Mutations in a helical minibinder against a bacterial YbhB/YbcL family protein

The target is a bacterial Raf kinase inhibitor-like protein of the YbhB/YbcL family: MLEHVPAFLGRALKNVRAGHGKLAVARLGAEDTLHKGGFALTSAAFADGEELDPMFTADEEDACAPPLAWTAPPAGTRQLALIVEDPDAPSPEPLVHLIGWGFDGKAGDLFEGDEPPMVGLNSYNQAGWLAPDPPTGHGVHDYVFQLFALDRALDLQPGAGRSALVEAMEGHVLAAAVLTGTYRRAS

The starting binder has 69 residues: MTLSPEERRRARLRRDKRRIAQWIDTLSQFLVEVLTDPATGATLQSAANIAAAIEWFKAEHARHARALQ

Structure prediction before any mutation:
């Protein structure tokens, strides 16, 4: 019975990755707005580039989203939106782990396991956090937390997916903040 | 009411079969993109490895389907 992709397949697919160039921040051309005005995204659970605790991943039952905190976005920010993507997934597009929007345009936080004000669909068409579940032997995956400061409130239906979110943000990003956690299953 | 051992076994088989089908679909889409769009950054060896993985998953899918008959 196949509960995990076998390690030999993970190794065979090691160079098969969506790519960082397909991240929402790259698609929106928002890289030159990164940390504008000191806008920053952090976690109490991991430093940027640090490995995620298994409690946030499919290696443990009841995995939940890690805690997040952010500093004040630039003046003129009306709303924030969050997308968490794995650009190292062996898929044509980055795997979406969380979509949220409707955050107040100010400094704030999400506690461990909290949901965004408005929750979109992850890549498995479920609302909320999709636990990291990288294939064994595929190597290190980045989980890129992308927080966007927007010049407007988004008019999206609950359960919007990545395409709808990115389309709604196009032309409206004042600043972006990125935080990366990593995870791997050895062998 | 809890599921019987056989009901749990069948539920796992159906879940795994769906996950295998998702892998086949995802890798098939990626293979097409690699073969038609040079901007993907994938190599000919990557395309060969994707194709081999698809064939492995198809065999697994067939095995799971037979187990559910």
């Amino acid at each position: 019975m196949l509960e995990h992709v076998p390690a030999f397949l993970g190794r065979a697919l090691k160079n098969v990755r969506a790519g960082h160039g397909k991240l929402a921040v790259a698609r929106l051309g928002a890289e030159d707005t990164l940390h504008k005005g000191g806008f920053a995204l952090t976690s109490a659970a991991f430093a940027d580039g640090e490995e995620l605790d298994p409690m946030f991943t499919a290696d443990e039952e009841d995995a939940c989203a890690p805690p997040l905190a952010w500093t004040a976005p630039p003046a003129g920010t009306r709303q924030l939106a969050l997308i968490v993507e794995d650009p190292d997934a062996p898929s044509p597009e980055p795997l979406v782990h969380l979509i949220g929007w409707g955050f107040d345009g100010k400094a704030g936080d999400l506690f461990e396991g909290d949901e965004p004000p408005m929750v979109g669909l992850n890549s498995y068409n479920q609302a909320g956090w999709l636990a990291p579940d990288p294939p064994t032997g595929h190597g290190v995956h980045d989980y890129v937390f992308q927080l966007f400061a927007l010049d407007r409130a988004l008019d999206l239906q609950p359960g919007a997916g990545r395409s709808a979110l990115v389309e709604a943000m196009e032309g409206h990003v004042l600043a972006a903040a990125v935080l990366t956690g990593t995870y791997r299953r050895a062998s | 009411m809890t599921l019987s051992p056989e009901e749990r076994r069948r539920a796992r088989l159906r879940r795994d079969k769906r996950r295998i089908a998702q892998w086949i679909d995802t890798l098939s889409q990626f293979l097409v993109e690699v073969l038609t769009d040079p901007a993907t950054g994938a190599t000919l060896q990557s395309a060969a490895n994707i194709a081999a993985a698809i064939e492995w998953f198809k065999a697994e899918h067939a095995r799971h389907a037979r187990a559910l008959q």

The site combines the target's largely nonpolar N-terminal segment with a loop containing P90, S91 and P92. Binder helix 1 meets both through W23 and F30, while helix 2 lines the N-terminal segment with N49, I50, W56 and F57. All structures and binding effects here are computed, not measured. Each design is made from, and compared with, the best one so far, called the parent.

E33W is predicted to weaken binding. Binder E33 forms a salt bridge with target K22, which tryptophan cannot make. That loss may contribute, but the mutant complex is too uncertain to interpret.

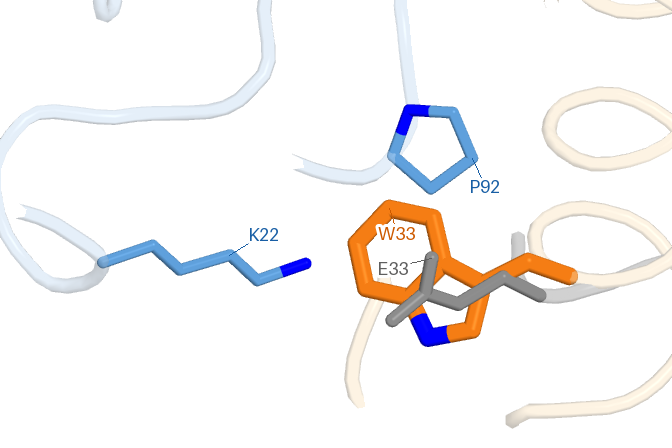
E33W with target K22 and P92, showing the old side chain in gray, the new one in orange and target residues in blue. The close-ups each come from a single predicted structure, whose polar contacts are dashed; some don't hold up in repeat predictions, and the text doesn't count them.

A42L/S46D greatly outperforms the start in silico and becomes the parent. In the binder's loop, A42 has no stable contact, whereas L42 reaches target V16. D46, on helix 2, grazes V16 as serine does, along with target N15, and binder W23 gains target M1. Leucine plausibly buries more nonpolar surface, although the two mutations' effects cannot be separated.

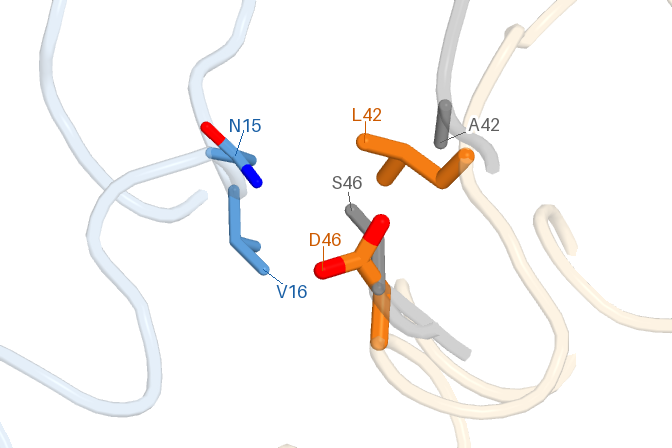
A42L/S46D with target N15 and V16.

D46A/N49L is expected to hurt severely. In the parent, N49 rests against target A12 and hydrogen-bonds to its backbone, while D46 skims target N15 and V16. Neither new side chain can hydrogen-bond, a possible cause, but no reliable binding mode emerges.

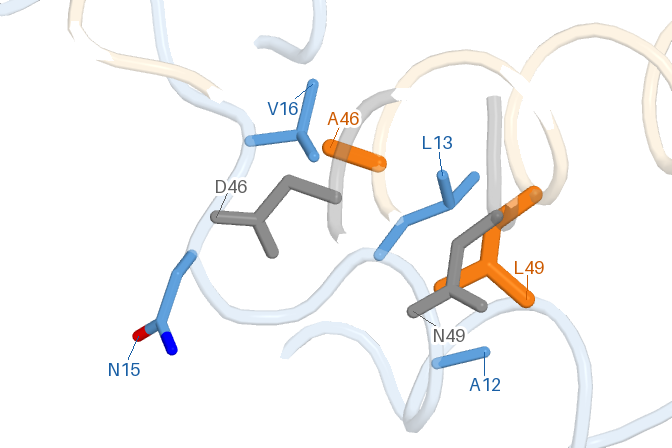
D46A/N49L with target A12, L13, N15 and V16.

I20M/D46T underperforms by a wide margin in silico. Methionine fails to keep isoleucine's contact with target L2, T46 only brushes target V16, and binder E33 loses its salt bridge to target K22. Either mutation could be responsible.

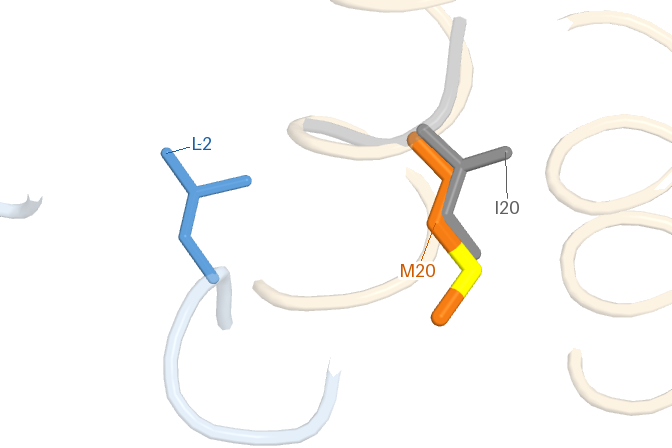
I20M with target L2.

I50Y is predicted to be highly damaging. Binder I50 lies against target V16, and the larger, more polar tyrosine may not fit there. The mutant cannot be placed reliably on the target, so crowding remains an inference.

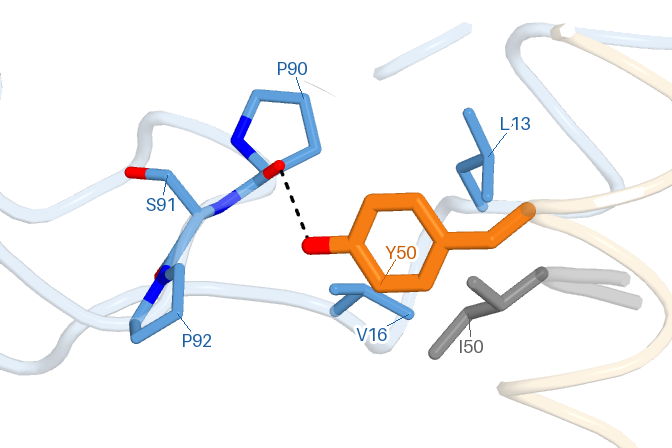
I50Y with target L13, V16 and P90 to P92.

With D46P, binding is predicted to weaken sharply. D46 only lightly touches target N15 and V16, and the mutant gives no dependable complex, so contacts explain little. Proline removes the charge and restricts the backbone, which might disturb this part of helix 2.

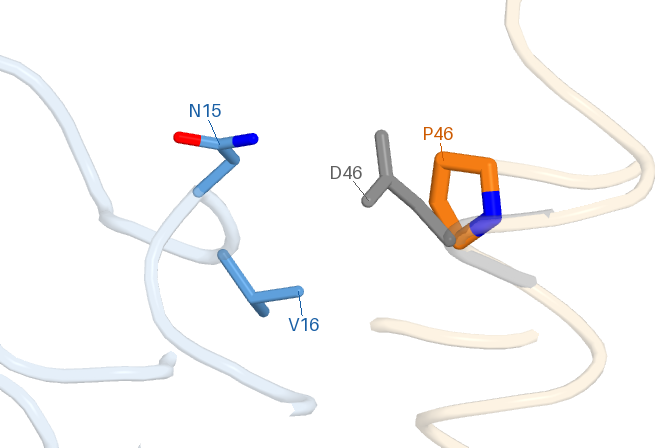
D46P with target N15 and V16.

I20A is expected to help and is carried forward. Alanine gives up target L2, but binder W23 takes over that contact, meets target L95 and hydrogen-bonds to target Y124, while leaving M1 and P135. A small side chain may let the tryptophan settle in a way that isoleucine and methionine do not. Binder E33 also loses its salt bridge here, so that loss alone is unlikely to explain I20M/D46T.

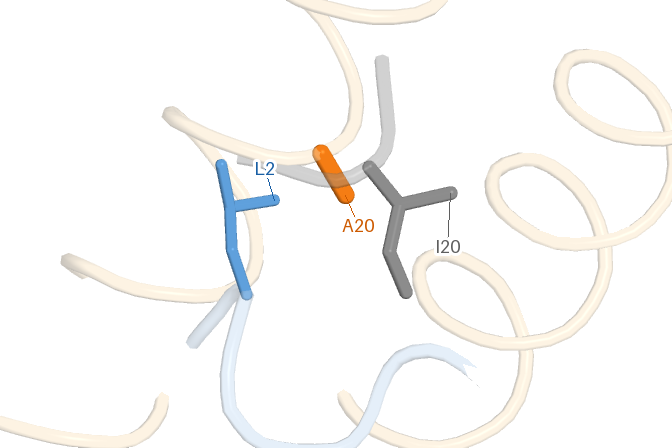
I20A with target L2.

For R19F/L42Y, the prediction is much weaker binding. F19 keeps arginine's contact with target Y124 and adds M1. Y42 retains target V16 and trades N15 for a hydrogen bond to the backbone of target R17. Binder F57 gains target V5, but F30 loses target R17 and D46 loses target V16. Tyrosine may displace its neighbors, though the lost charge at position 19 could also matter.

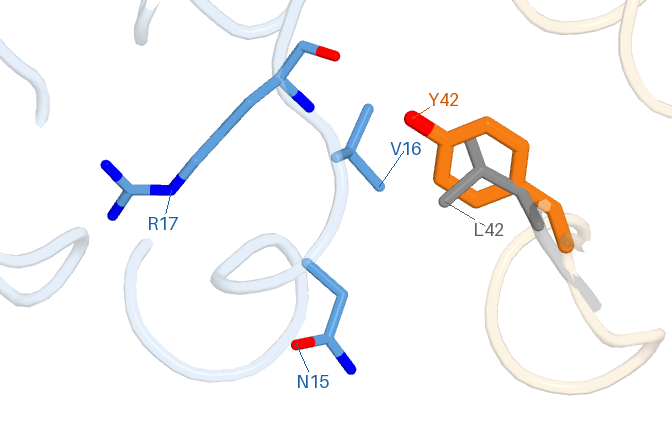
L42Y with target N15, V16 and R17.

F30L/A52L underperforms the parent in silico. F30 spans target V16, R17 and the P90 to P92 loop, whereas L30 reaches only S91 and P92. Position 52 stays at the edge of target L9, binder E33 gains target P92, and binder L42 loses target N15. Losing the ring that links the two target regions is a likely, though not isolated, cause.

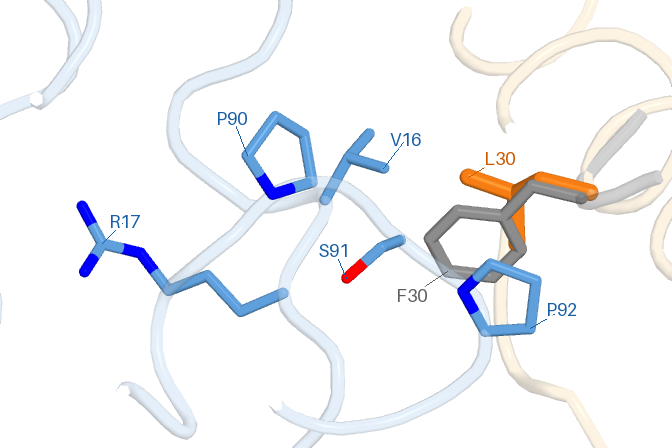
F30L with target V16, R17 and P90 to P92.

T26S is predicted to be advantageous and joins the parent. Threonine sits against target S91, while serine only grazes S91 and P92, and binder R19 gains a hydrogen bond to target Q126. Removing a methyl group may ease the fit of helix 1 against the target loop.

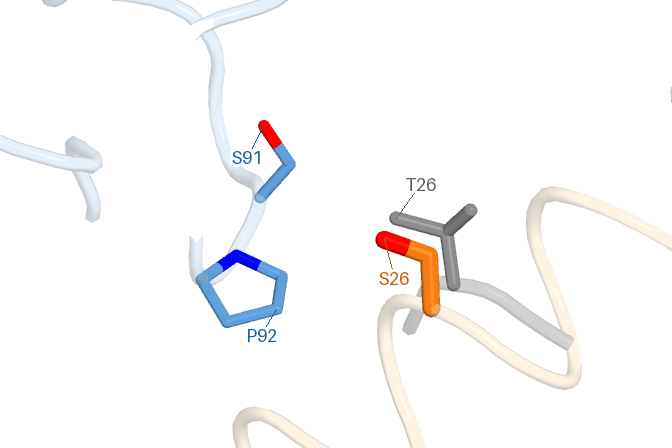
T26S with target S91 and P92.

L42V is expected to hurt considerably. Leucine reaches target N15 and V16, but valine, apparently too short, holds no lasting contact. Farther away, binder R19 and Q22 lose their hydrogen bonds to target Q126 and the S123 backbone, respectively, and binder W23 exchanges target S91 for V5. This single mutation supports a role for leucine in the earlier A42L/S46D gain.

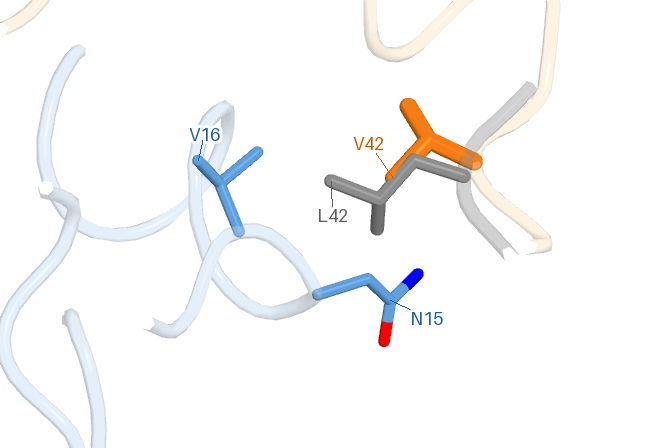
L42V with target N15 and V16.

Q22F/Q29I is predicted to strengthen binding, and both mutations are kept. F22 replaces glutamine's hydrogen bond to the target S123 backbone with packing against L95, S123 and Y124. I29 meets target P92, as glutamine does. Binder F57 gains target V5, while R19 loses its bond to target Q126 and L42 loses target V16. Burial of the new ring may outweigh these losses, although Q22F is not tested alone.

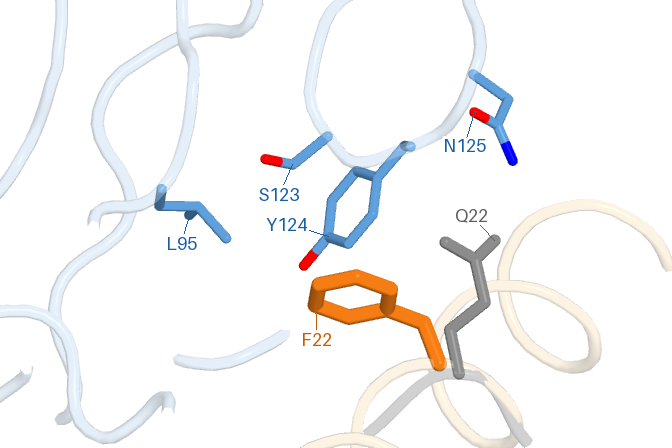
Q22F with target L95, S123, Y124 and N125.

I29E is predicted to be tolerated, with essentially no change, and the parent keeps isoleucine. Both side chains lie against target P92, which suggests that this contact does not require a hydrophobic residue. It also points to F22 as the likelier source of the preceding gain.

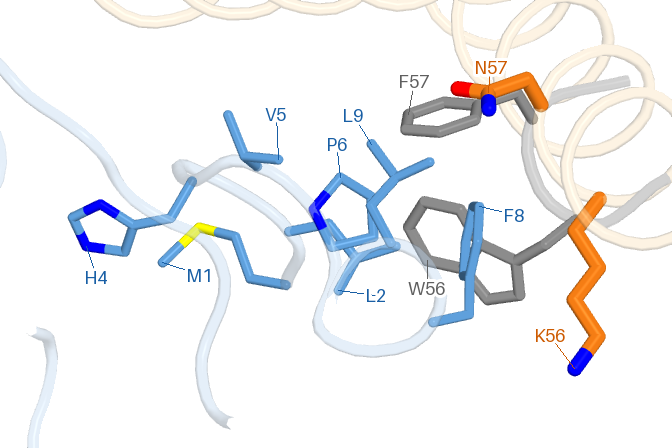
I29E with target P92.

In silico, W56K/F57N underperforms badly. In the parent, W56 covers target H4, V5, P6 and L9, and F57 covers M1, L2 and V5. Both replacements meet target F8 instead, and the binder shifts. Its R19 moves from target M1 to V5 and a hydrogen bond with the H4 backbone, its W23 moves from target L2 to L9, and its L42 leaves target N15. The aromatic pair probably holds the binder in place on this nonpolar surface.

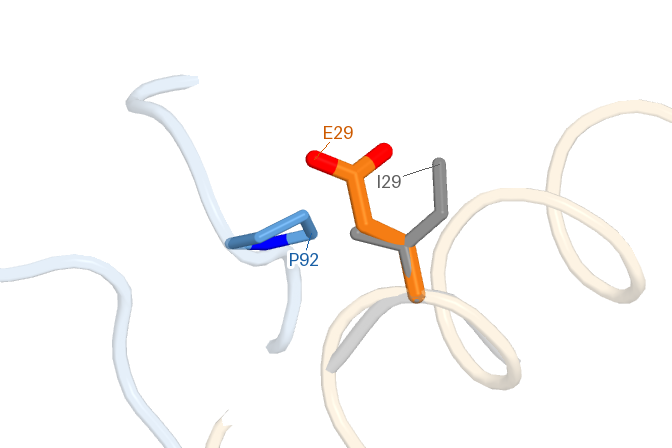
W56K/F57N with target M1, L2, H4, V5, P6, F8 and L9.

W56Q is predicted to be damaging. Of the target patch under tryptophan, glutamine keeps only P6. Binder W23 and F57 both lose target L2, and binder E60 comes near the like-charged target E3. The broad indole ring thus seems to support neighboring contacts as well as its own.

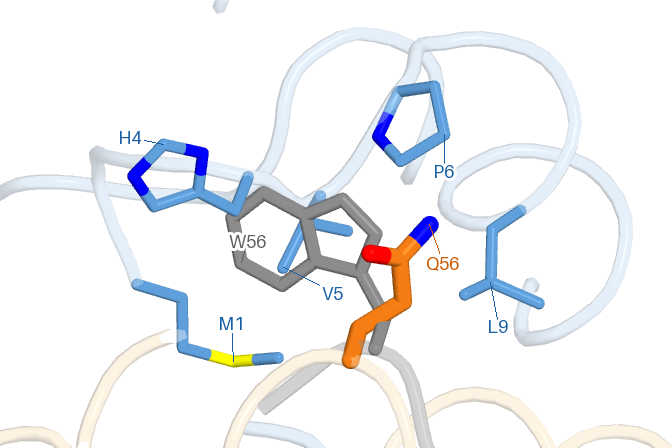
W56Q with target M1, H4, V5, P6 and L9.

R19D/W56A is expected to hurt. Despite the charge reversal, D19 keeps arginine's contacts with target M1 and Y124. A56 merely brushes L9 within the target patch that tryptophan covers, while binder L42 regains target V16. Loss of the ring is a plausible cause, consistent with W56Q, but R19D may contribute.

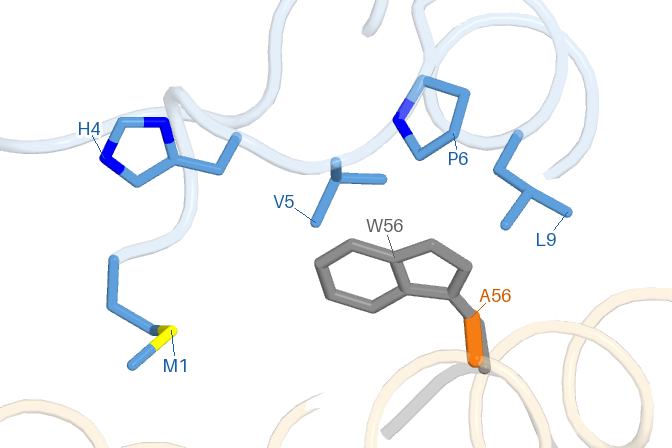
W56A with target M1, H4, V5, P6 and L9.

The best design overall carries I20A/Q22F/T26S/Q29I/A42L/S46D and far outperforms the start in silico, with a confidently predicted interface: MTLSPEERRRARLRRDKRRAAFWIDSLSIFLVEVLTDPATGLTLQDAANIAAAIEWFKAEHARHARALQ

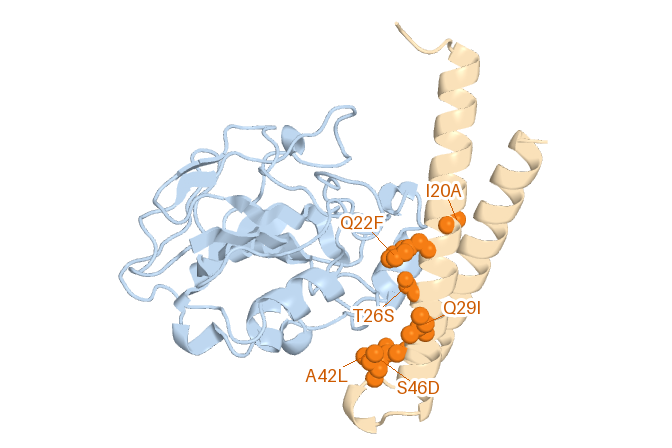
The whole final complex, with the target in pale blue, the binder in pale orange and side chains that differ from the start as orange spheres.

The predictions favor a binder that covers this target's nonpolar patches with aromatic side chains. On helix 1, F22 lies against target L95, S123 and Y124, W23 links target L2 to P90, S91 and L95 while hydrogen-bonding to Y124, and F30 joins target V16 and R17 to the P90 to P92 loop. On helix 2, W56 and F57 cover the target's N-terminal residues. Small side chains are preferred at binder positions 20 and 26, perhaps because they leave room for this packing.

Around that core, the predictions favor leucine at binder position 42 by target N15, aspartate at 46 and isoleucine at 50 by target V16, and glutamate at 33, whose salt bridge to target K22 is present in the final complex. Binder N49 keeps its hydrogen bond to the target A12 backbone and R19 rests on target M1 and Y124, though neither is varied alone. Position 29 accepts isoleucine or glutamate. The predictions argue against shrinking the binder's interface aromatics or making them polar, shortening L42, placing proline at 46, or adding bulky rings at 33, 50 and possibly 42.